The binder covers a largely helical surface of the CZB domain-containing protein from a Phaeovulum species, where leucines and aromatic rings lie near charged side chains. The binder is a 66-residue miniprotein built around two helices.

Target sequence: MFHNRKHDRISLAIDAHGSWRLALRRAITTGKMGKSVQNVADSHACILGAWLHGPEIDAAIRDTPAFRLIDRLHDEFHQASGEIAQLVEHGRLAEAEALLAGDWLAKSNCLLEALENWRGELGPARGAR

Starting binder: QSLMEMSEEELDELMEEVEENQEEFAEEYREEFPGVPEATVQADLAHMKKMARAMRSFIRGLQAAQ

Structure prediction before any mutation:
């Protein structure tokens, strides 16, 4: 967690998924979660999730396959994060580390690639055009 | 606070701050987690930077589309 400098804006942009890996690493290392399992698993509770489901995004964009892919991958990312959090709460730290290095990382990378490749392109034939 | 209200200049400034403070972030990480191997420290920080970059790309794309 990097938060004692000029980092409020950095924290907002990074909190989406970057700080999750560091937060989960901290929880595995200390054996203690900073947030409840339910909060960690809730894709609507993070800044990206609140934004994805908020009023600022046009319905036409929200209803595209590309946006729905990001939404689904984001949900899967939070499910994997919640599984790690639950293992930490039950003291199963080696299993939590295995998920962080395996399934969680795979899901995080899928989400990362979808975000990186999303160019805001609404094909000229969205649907039937 | 709204990510759709950030200007292109603000997003660029945010990424510059992430890049300019990379070694400082690494030192803070090492102090908090002294038993974690250096390769893991660097991999975790690299993942953080990739996600920040992907977030910036996504925000810019949404701003252009709306």
């Amino acid at each position: 967690m990097f938060h004692n400098r000029k980092h409020d804006r950095i924290s907002l942009a990074i909190d989406a998924h970057g700080s999750w890996r560091l937060a989960l690493r901290r929880a595995i290392t200390t054996g203690k979660m900073g947030k409840s399992v339910q909060n960690v698993a809730d894709s609507h509770a993070c800044i990206l999730g609140a934004w994805l489901h908020g009023p600022e995004i046009d319905a036409a964009i929200r209803d595209t396959p590309a946006f729905r892919l990001i939404d689904r991958l984001h949900d899967e990312f939070h499910q994997a994060s919640g599984e790690i959090a639950q293992l930490v709460e039950h003291g199963r730290l080696a299993e939590a580390e295995a998920l962080l290095a395996g399934d969680w990382l795979a899901k995080s990378n899928c989400l990362l690639e979808a975000l990186e490749n999303w160019r805001g392109e609404l094909g000229p034939a969205r649907g039937a055009r | 606070q709204s990510l759709m209200e950030m200007s292109e200049e603000e997003l660029d400034e945010l990424m510059e701050e992430v890049e300019e403070n990379q070694e400082e972030f690494a030192e803070e990480y090492r102090e908090e987690f002294p038993g974690v191997p250096e390769a893991t420290v660097q991999a975790d920080l690299a993942h953080m930077k990739k996600m920040a970059r992907a977030m910036r790309s996504f925000i810019r794309g949404l701003q252009a589309a709306q």

Every structure and outcome here is a model's prediction, untested by experiment. All mutations are in the binder, and each design is compared with the parent sequence, meaning the best one so far.

Does mutating alanine 54 to tyrosine disrupt the binder's association with the target? Yes, association is predicted to be severely disrupted. Ala54, on the second helix, nestles against target Leu112, Leu115 and Glu116. With tyrosine the model finds no reliable placement for the binder, probably because the ring needs more room than a methyl group.

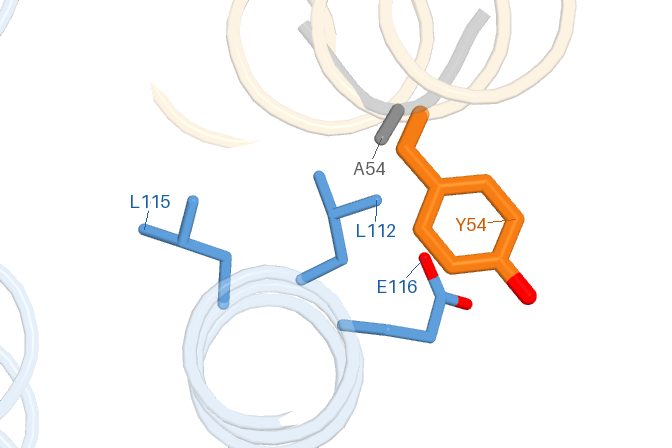
Alanine 54 to tyrosine beside target Leu112, Leu115 and Glu116, with the old side chain gray, the new one orange and target residues blue. The close-ups each come from a single predicted structure, whose polar contacts are dashed; the text counts only contacts that most of the models share.

Mutating phenylalanine 25 to leucine and phenylalanine 58 to lysine would impair recognition of the target. True? True, predicted recognition falls sharply. Phe25, on the first helix, rests on target Phe2, while Phe58, on the second, sits among target Trp51, Leu52, Phe67, Ile70, Leu115 and Trp118. The mutant has no dependable bound arrangement. Burying a charge in that oily pocket is a likely cost, though either mutation could contribute.

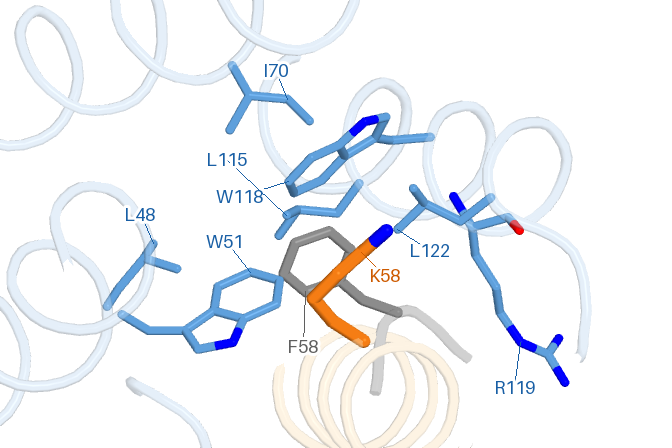
Phenylalanine 58 to lysine, with target Trp51, Ile70, Leu115 and Trp118.

How does mutating alanine 54 to phenylalanine affect recognition? Predicted recognition suffers badly. The alanine's snug fit against target Leu112, Leu115 and Glu116 again gives way to an uncertain complex. Phenylalanine lacks tyrosine's hydroxyl, so bulk looks like the shared problem.

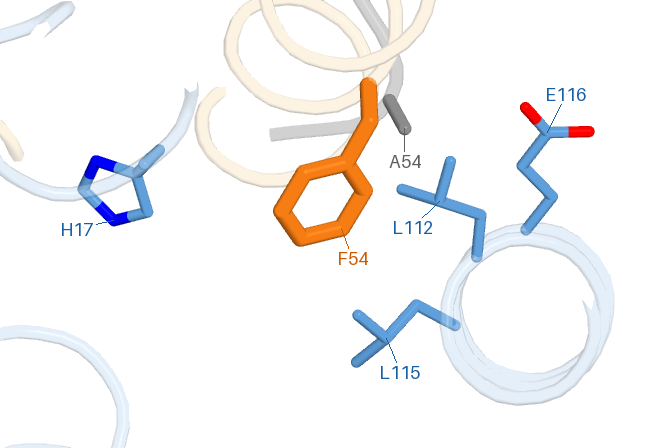
Alanine 54 to phenylalanine, with target His17, Leu112, Leu115 and Glu116.

Does mutating glutamate 32 to alanine and phenylalanine 58 to leucine disrupt association? Yes, modelled association is disrupted. Alanine gives up the first helix's salt bridge to target Arg26, Leu58 reaches only Leu115 and Trp118 in the target pocket, and the binder shifts. Either loss could matter, and the parent sequence stays.

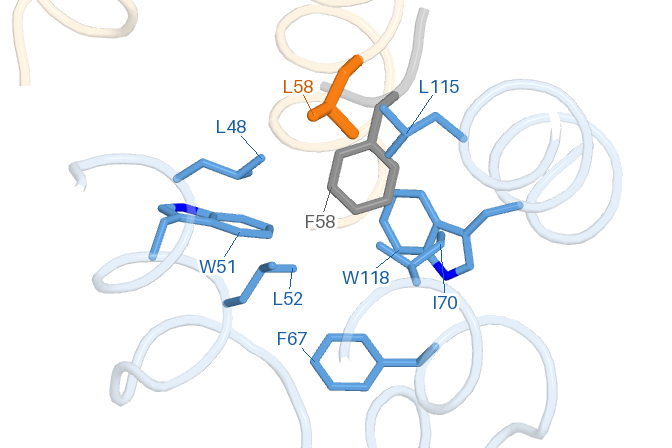
Phenylalanine 58 to leucine, with target Trp51, Leu52, Phe67, Ile70, Leu115 and Trp118.

Mutating valine 18 to isoleucine would impair recognition. True? Not true; recognition is predicted to improve, and this becomes the parent sequence. Val18, on the first helix, only grazes target Ile14, and isoleucine makes no lasting target contact. The binder repositions, moving its Phe25 from target Phe2 to Arg9, but the contacts do not explain the gain.

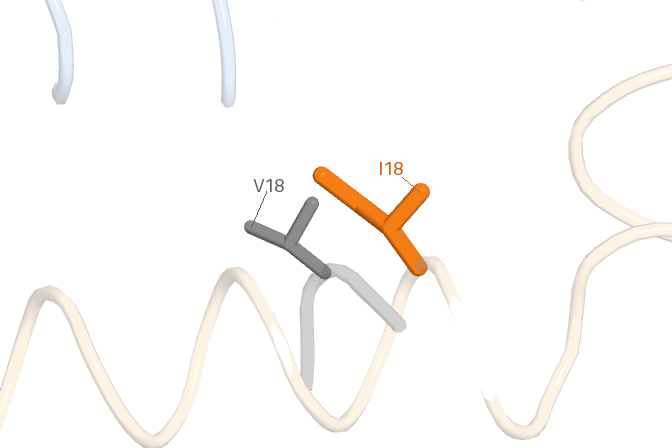
Valine 18 to isoleucine, with the old binder overlaid on the new pose and no target residue near enough to draw.

What happens to recognition on mutating phenylalanine 33 to tryptophan, phenylalanine 58 to methionine and isoleucine 59 to arginine? It suffers greatly in the prediction. In the parent, loop residue Phe33 lies against target Arg25, Arg26 and Thr29, Phe58 fills its pocket, and Ile59 touches target Trp51. The mutant cannot be placed with confidence. Added bulk, a lost ring and a new charge are all possible causes.

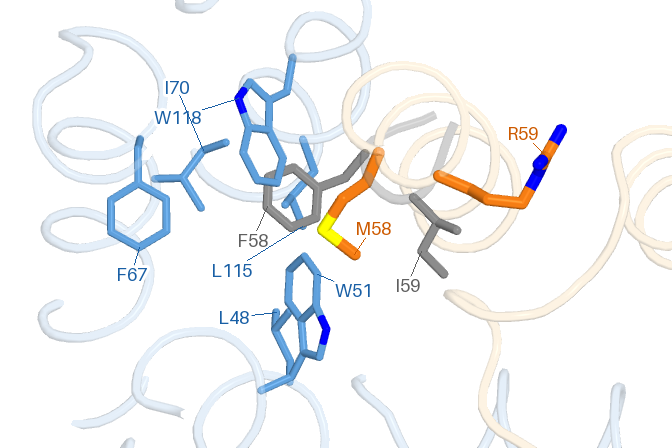
Phenylalanine 58 to methionine and isoleucine 59 to arginine, with target Leu48, Trp51, Ile70, Leu115 and Trp118.

Does mutating phenylalanine 58 to leucine alone disrupt association? Yes, the predicted disruption is large. Phe58 contacts target Leu48, Ile70, Leu115 and Trp118 in this parent, whereas leucine meets only Trp51 and Trp118. Binder Ser57 also loses its hydrogen bond to the backbone of target Glu116. Being hydrophobic is apparently insufficient here: the pocket seems to need the ring's size and shape.

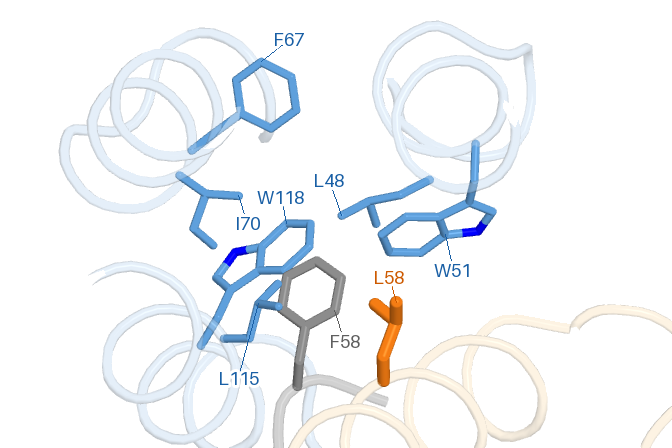
Phenylalanine 58 to leucine, with target Leu48, Trp51, Ile70, Leu115 and Trp118.

Mutating glutamate 32 to aspartate would impair recognition. True? True, computed recognition is impaired. Glu32 forms a salt bridge with target Arg26, despite lying near the like-charged target Asp8. Aspartate barely reaches the arginine, and the binder shifts. The charge is unchanged but the side chain is one carbon shorter, which suggests that reach matters.

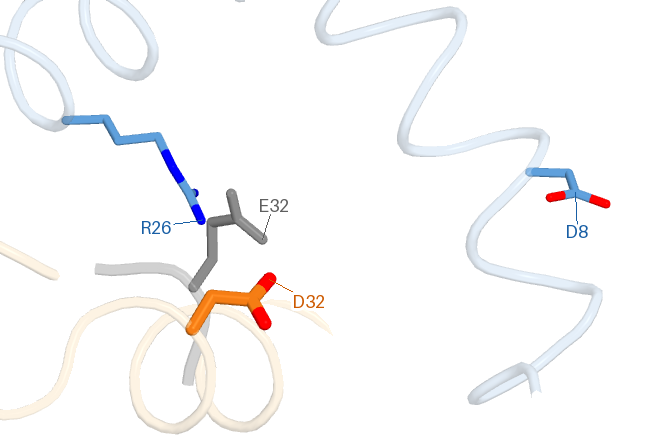
Glutamate 32 to aspartate, with target Asp8 and Arg26.

What is the effect on recognition of mutating leucine 62 to methionine? Predicted recognition looks essentially the same, so the parent sequence stays. Late in the second helix, Leu62 contacts target Trp51, Ile57 and Trp118. Methionine keeps both tryptophans, which may be enough for another flexible hydrophobic side chain to serve.

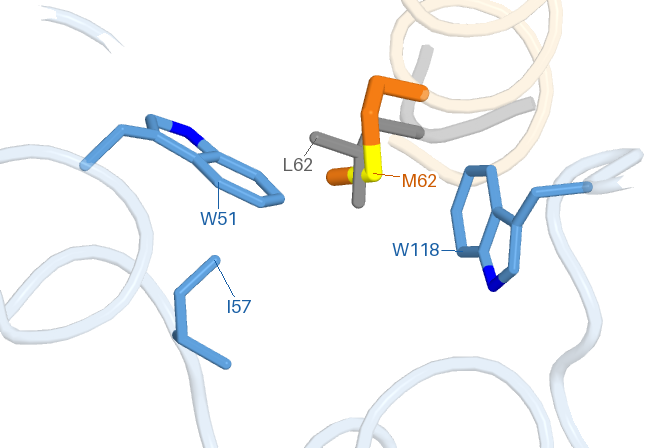
Leucine 62 to methionine, with target Trp51, Ile57 and Trp118.

Does mutating leucine 3 to phenylalanine, methionine 6 to isoleucine and alanine 52 to leucine disrupt association? Yes, association is expected to weaken. In the binder's opening loop, position 3 leaves target Ile47 and only brushes Glu56, while position 6 loses target Ala16. On the second helix, position 52 moves from target His17 to Gly18. The whole binder shifts, and no single mutation can be blamed.

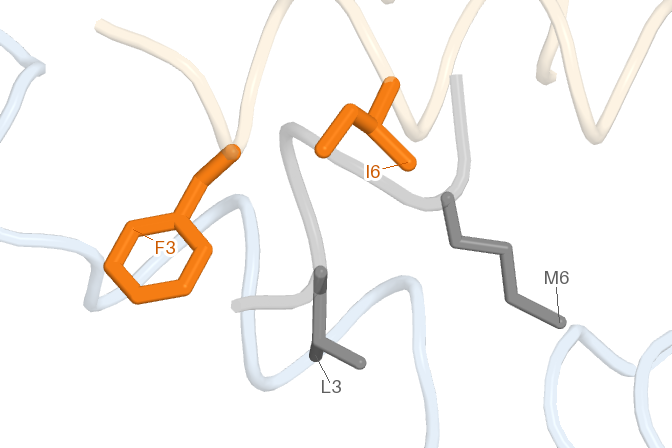
Leucine 3 to phenylalanine and methionine 6 to isoleucine, with the old binder overlaid on the new pose and no target residue near enough to draw.

Mutating serine 57 to alanine would impair recognition. True? Not true; predicted recognition stays steady, and the serine is kept. From the second helix, Ser57 hydrogen-bonds to target Arg119 and the backbone of Glu116. Alanine loses both bonds but still touches Glu116. The bonds may be worth little, or new contacts, such as binder Phe58 with target Leu52, may compensate.

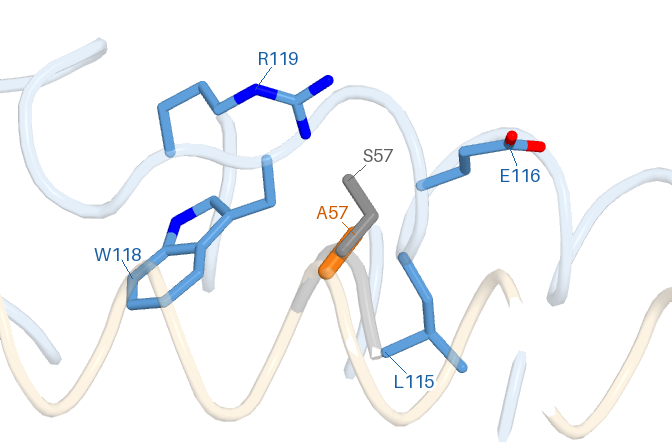
Serine 57 to alanine, with target Leu115, Glu116, Trp118 and Arg119.

How does recognition respond to mutating alanine 65 to serine? It is essentially unchanged in the model, and the parent sequence stands. Ala65, at the end of the second helix, rests on target Gly120. Serine only skims target Ile61, Leu122, Arg126 and Arg129, suggesting a loose edge that tolerates a small polar group.

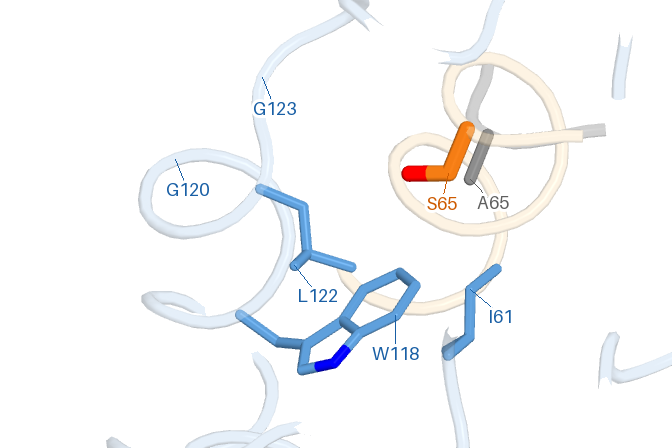
Alanine 65 to serine, with target Ile61, Trp118, Gly120 and Leu122.

Does mutating phenylalanine 33 to asparagine and valine 36 to isoleucine disrupt association? No, predicted association is about the same, and neither mutation is kept. Both lie in the loop between the binder's helices. Asn33 keeps target Arg25, loses Arg26 and hydrogen-bonds to Thr29, while position 36 remains marginally in touch with Arg25. Polar contact can apparently stand in for ring packing at this polar patch.

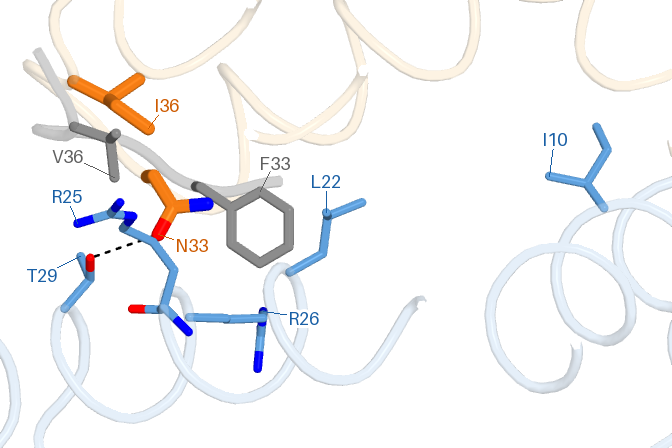
Phenylalanine 33 to asparagine and valine 36 to isoleucine, with target Arg25, Arg26 and Thr29.

Mutating phenylalanine 25 to lysine would impair recognition. True? Not true; modelled recognition improves, giving a new parent sequence. Phe25 lies against target Arg9 and Ile10, whereas lysine scarcely contacts target Leu22. The binder resettles, bringing its Leu3 and Leu14 onto target Ile10. The gain may come from this rearrangement, since the lysine itself does little here.

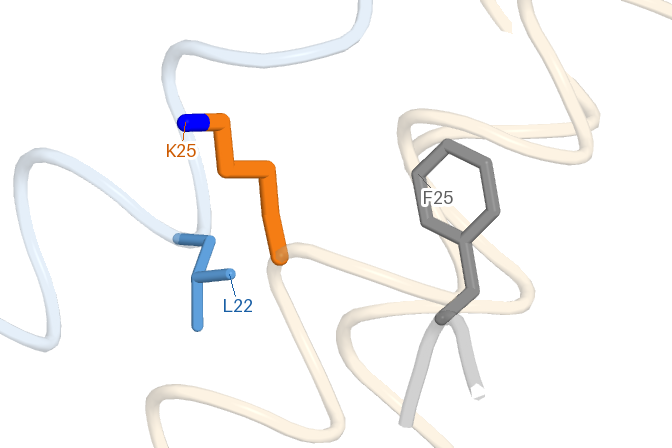
Phenylalanine 25 to lysine near target Leu22, with the old binder overlaid on the new pose.

What does mutating asparagine 21 to leucine and alanine 54 to phenylalanine do to recognition? Predicted recognition suffers heavily. On the first helix, leucine cannot keep the hydrogen bond from Asn21 to target Asp15. Phe54 touches target Leu112 and Glu116 but loses Leu115, and binder Met51 and Met55 lose contacts too. Crowding would fit the earlier results at position 54, although the lost bond may also count.

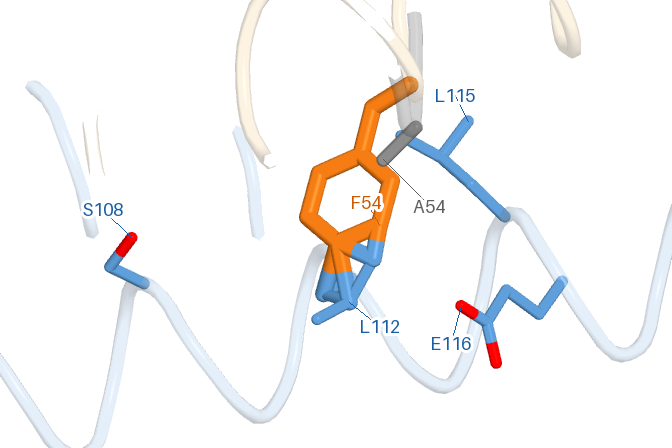
Alanine 54 to phenylalanine, with target Ser108, Leu112, Leu115 and Glu116.

Does mutating leucine 3 to isoleucine and glutamine 22 to methionine disrupt association? No, association is predicted to strengthen, and both mutations enter the parent sequence. Ile3 retains leucine's contacts with target Ile10 and Trp51. On the first helix, Gln22 only grazes target Asp15 and Gly18, while methionine settles onto Gly18. Glycine leaves room that a nonpolar side chain can cover, but the two mutations' contributions cannot be separated.

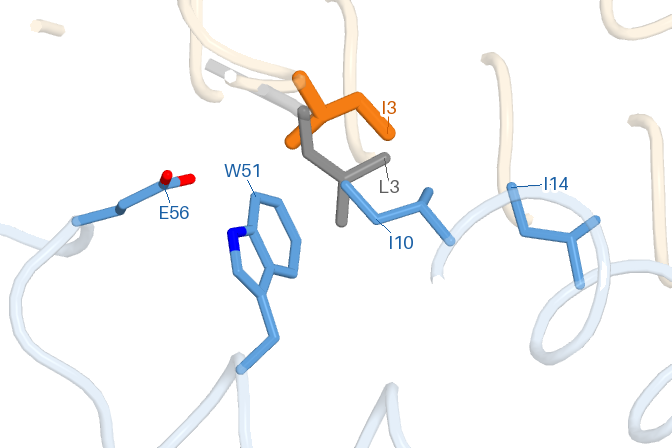
Leucine 3 to isoleucine, with target Ile10, Ile14, Trp51 and Glu56.

Mutating leucine 14 to glutamine and phenylalanine 58 to valine would impair recognition. True? True, the predicted impairment is severe. Position 14, on the first helix, trades target Ser11 for His7. Val58 keeps target Leu115 and Trp118 but loses Trp51, Leu52, Phe67 and Ile70. An underfilled pocket is a likely cause, as with leucine, though the glutamine may add to the damage.

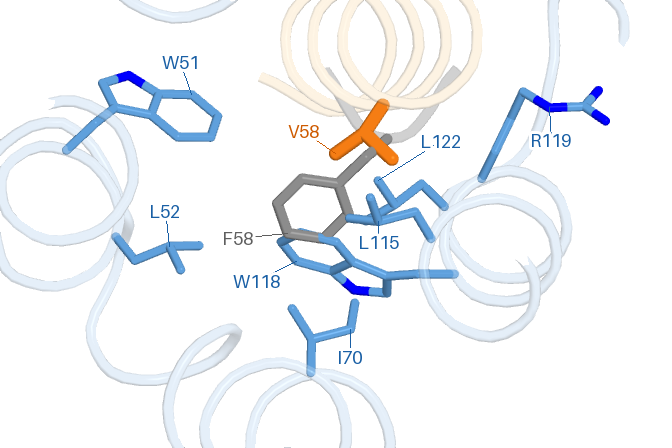
Phenylalanine 58 to valine, with target Trp51, Leu52, Ile70, Leu115 and Trp118.

How is recognition affected by mutating glutamate 13 to leucine, methionine 51 to serine and methionine 55 to leucine? Computed recognition improves, and all three are kept. Position 13, on the first helix, has no stable target contact before or after. On the second, Ser51 retains only target Leu112, giving up His17, Gly18 and Leu111. Leu55 keeps target Ile14, His17 and Leu48 and adds Leu115, while binder Lys50 gains a hydrogen bond to target Asn109. The helix may sit better with less bulk, but no mutation can be credited individually.

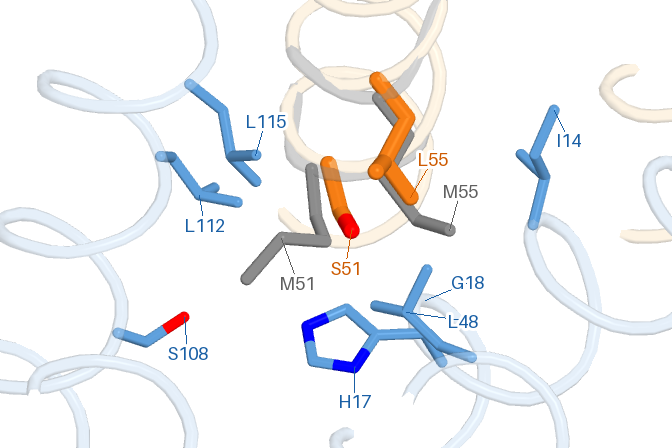
Methionine 55 to leucine and methionine 51 to serine, with target Ile14, His17, Gly18, Leu48, Leu112 and Leu115.

That design is the best overall, with a confidently modelled interface and a far better predicted result than the starting binder. It carries Ile3, Leu13, Ile18, Met22, Lys25, Ser51 and Leu55.

Final binder: QSIMEMSEEELDLLMEEIEENMEEKAEEYREEFPGVPEATVQADLAHMKKSARALRSFIRGLQAAQ

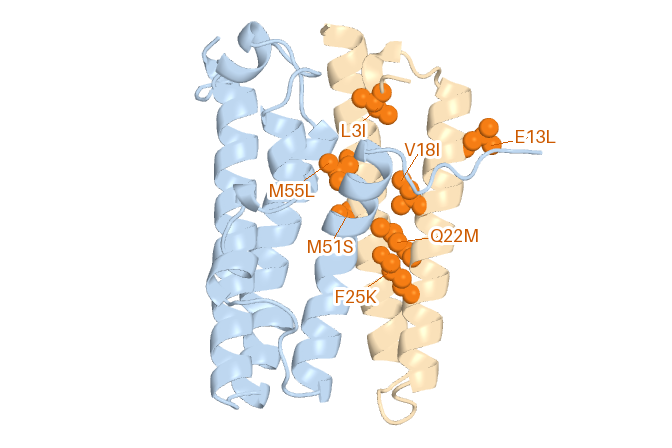
The final complex, with the target pale blue, the binder pale orange and side chains that differ from the start as orange spheres.

The predictions favor a second helix that puts phenylalanine at position 58, among target Trp51, Leu52, Phe67, Leu115 and Trp118, and keeps position 54 small against target Leu112. Hydrophobic side chains at binder positions 3, 55, 59 and 62 extend this core. Binder Asp44, never varied, pairs with target Arg21 and Arg25, and position 32 favors glutamate, long enough to reach target Arg26.

Along the first helix, the favored design sets Ile18 against target Ile14 and Met22 over target Gly18. Its Asn21 hydrogen-bonds to target Asp15, with which its Lys25 now forms a salt bridge. Binder positions 33, 57 and 65 appear more forgiving. The predictions argue against aromatic rings at 54, smaller or charged replacements at 58, and a shortened acid at 32.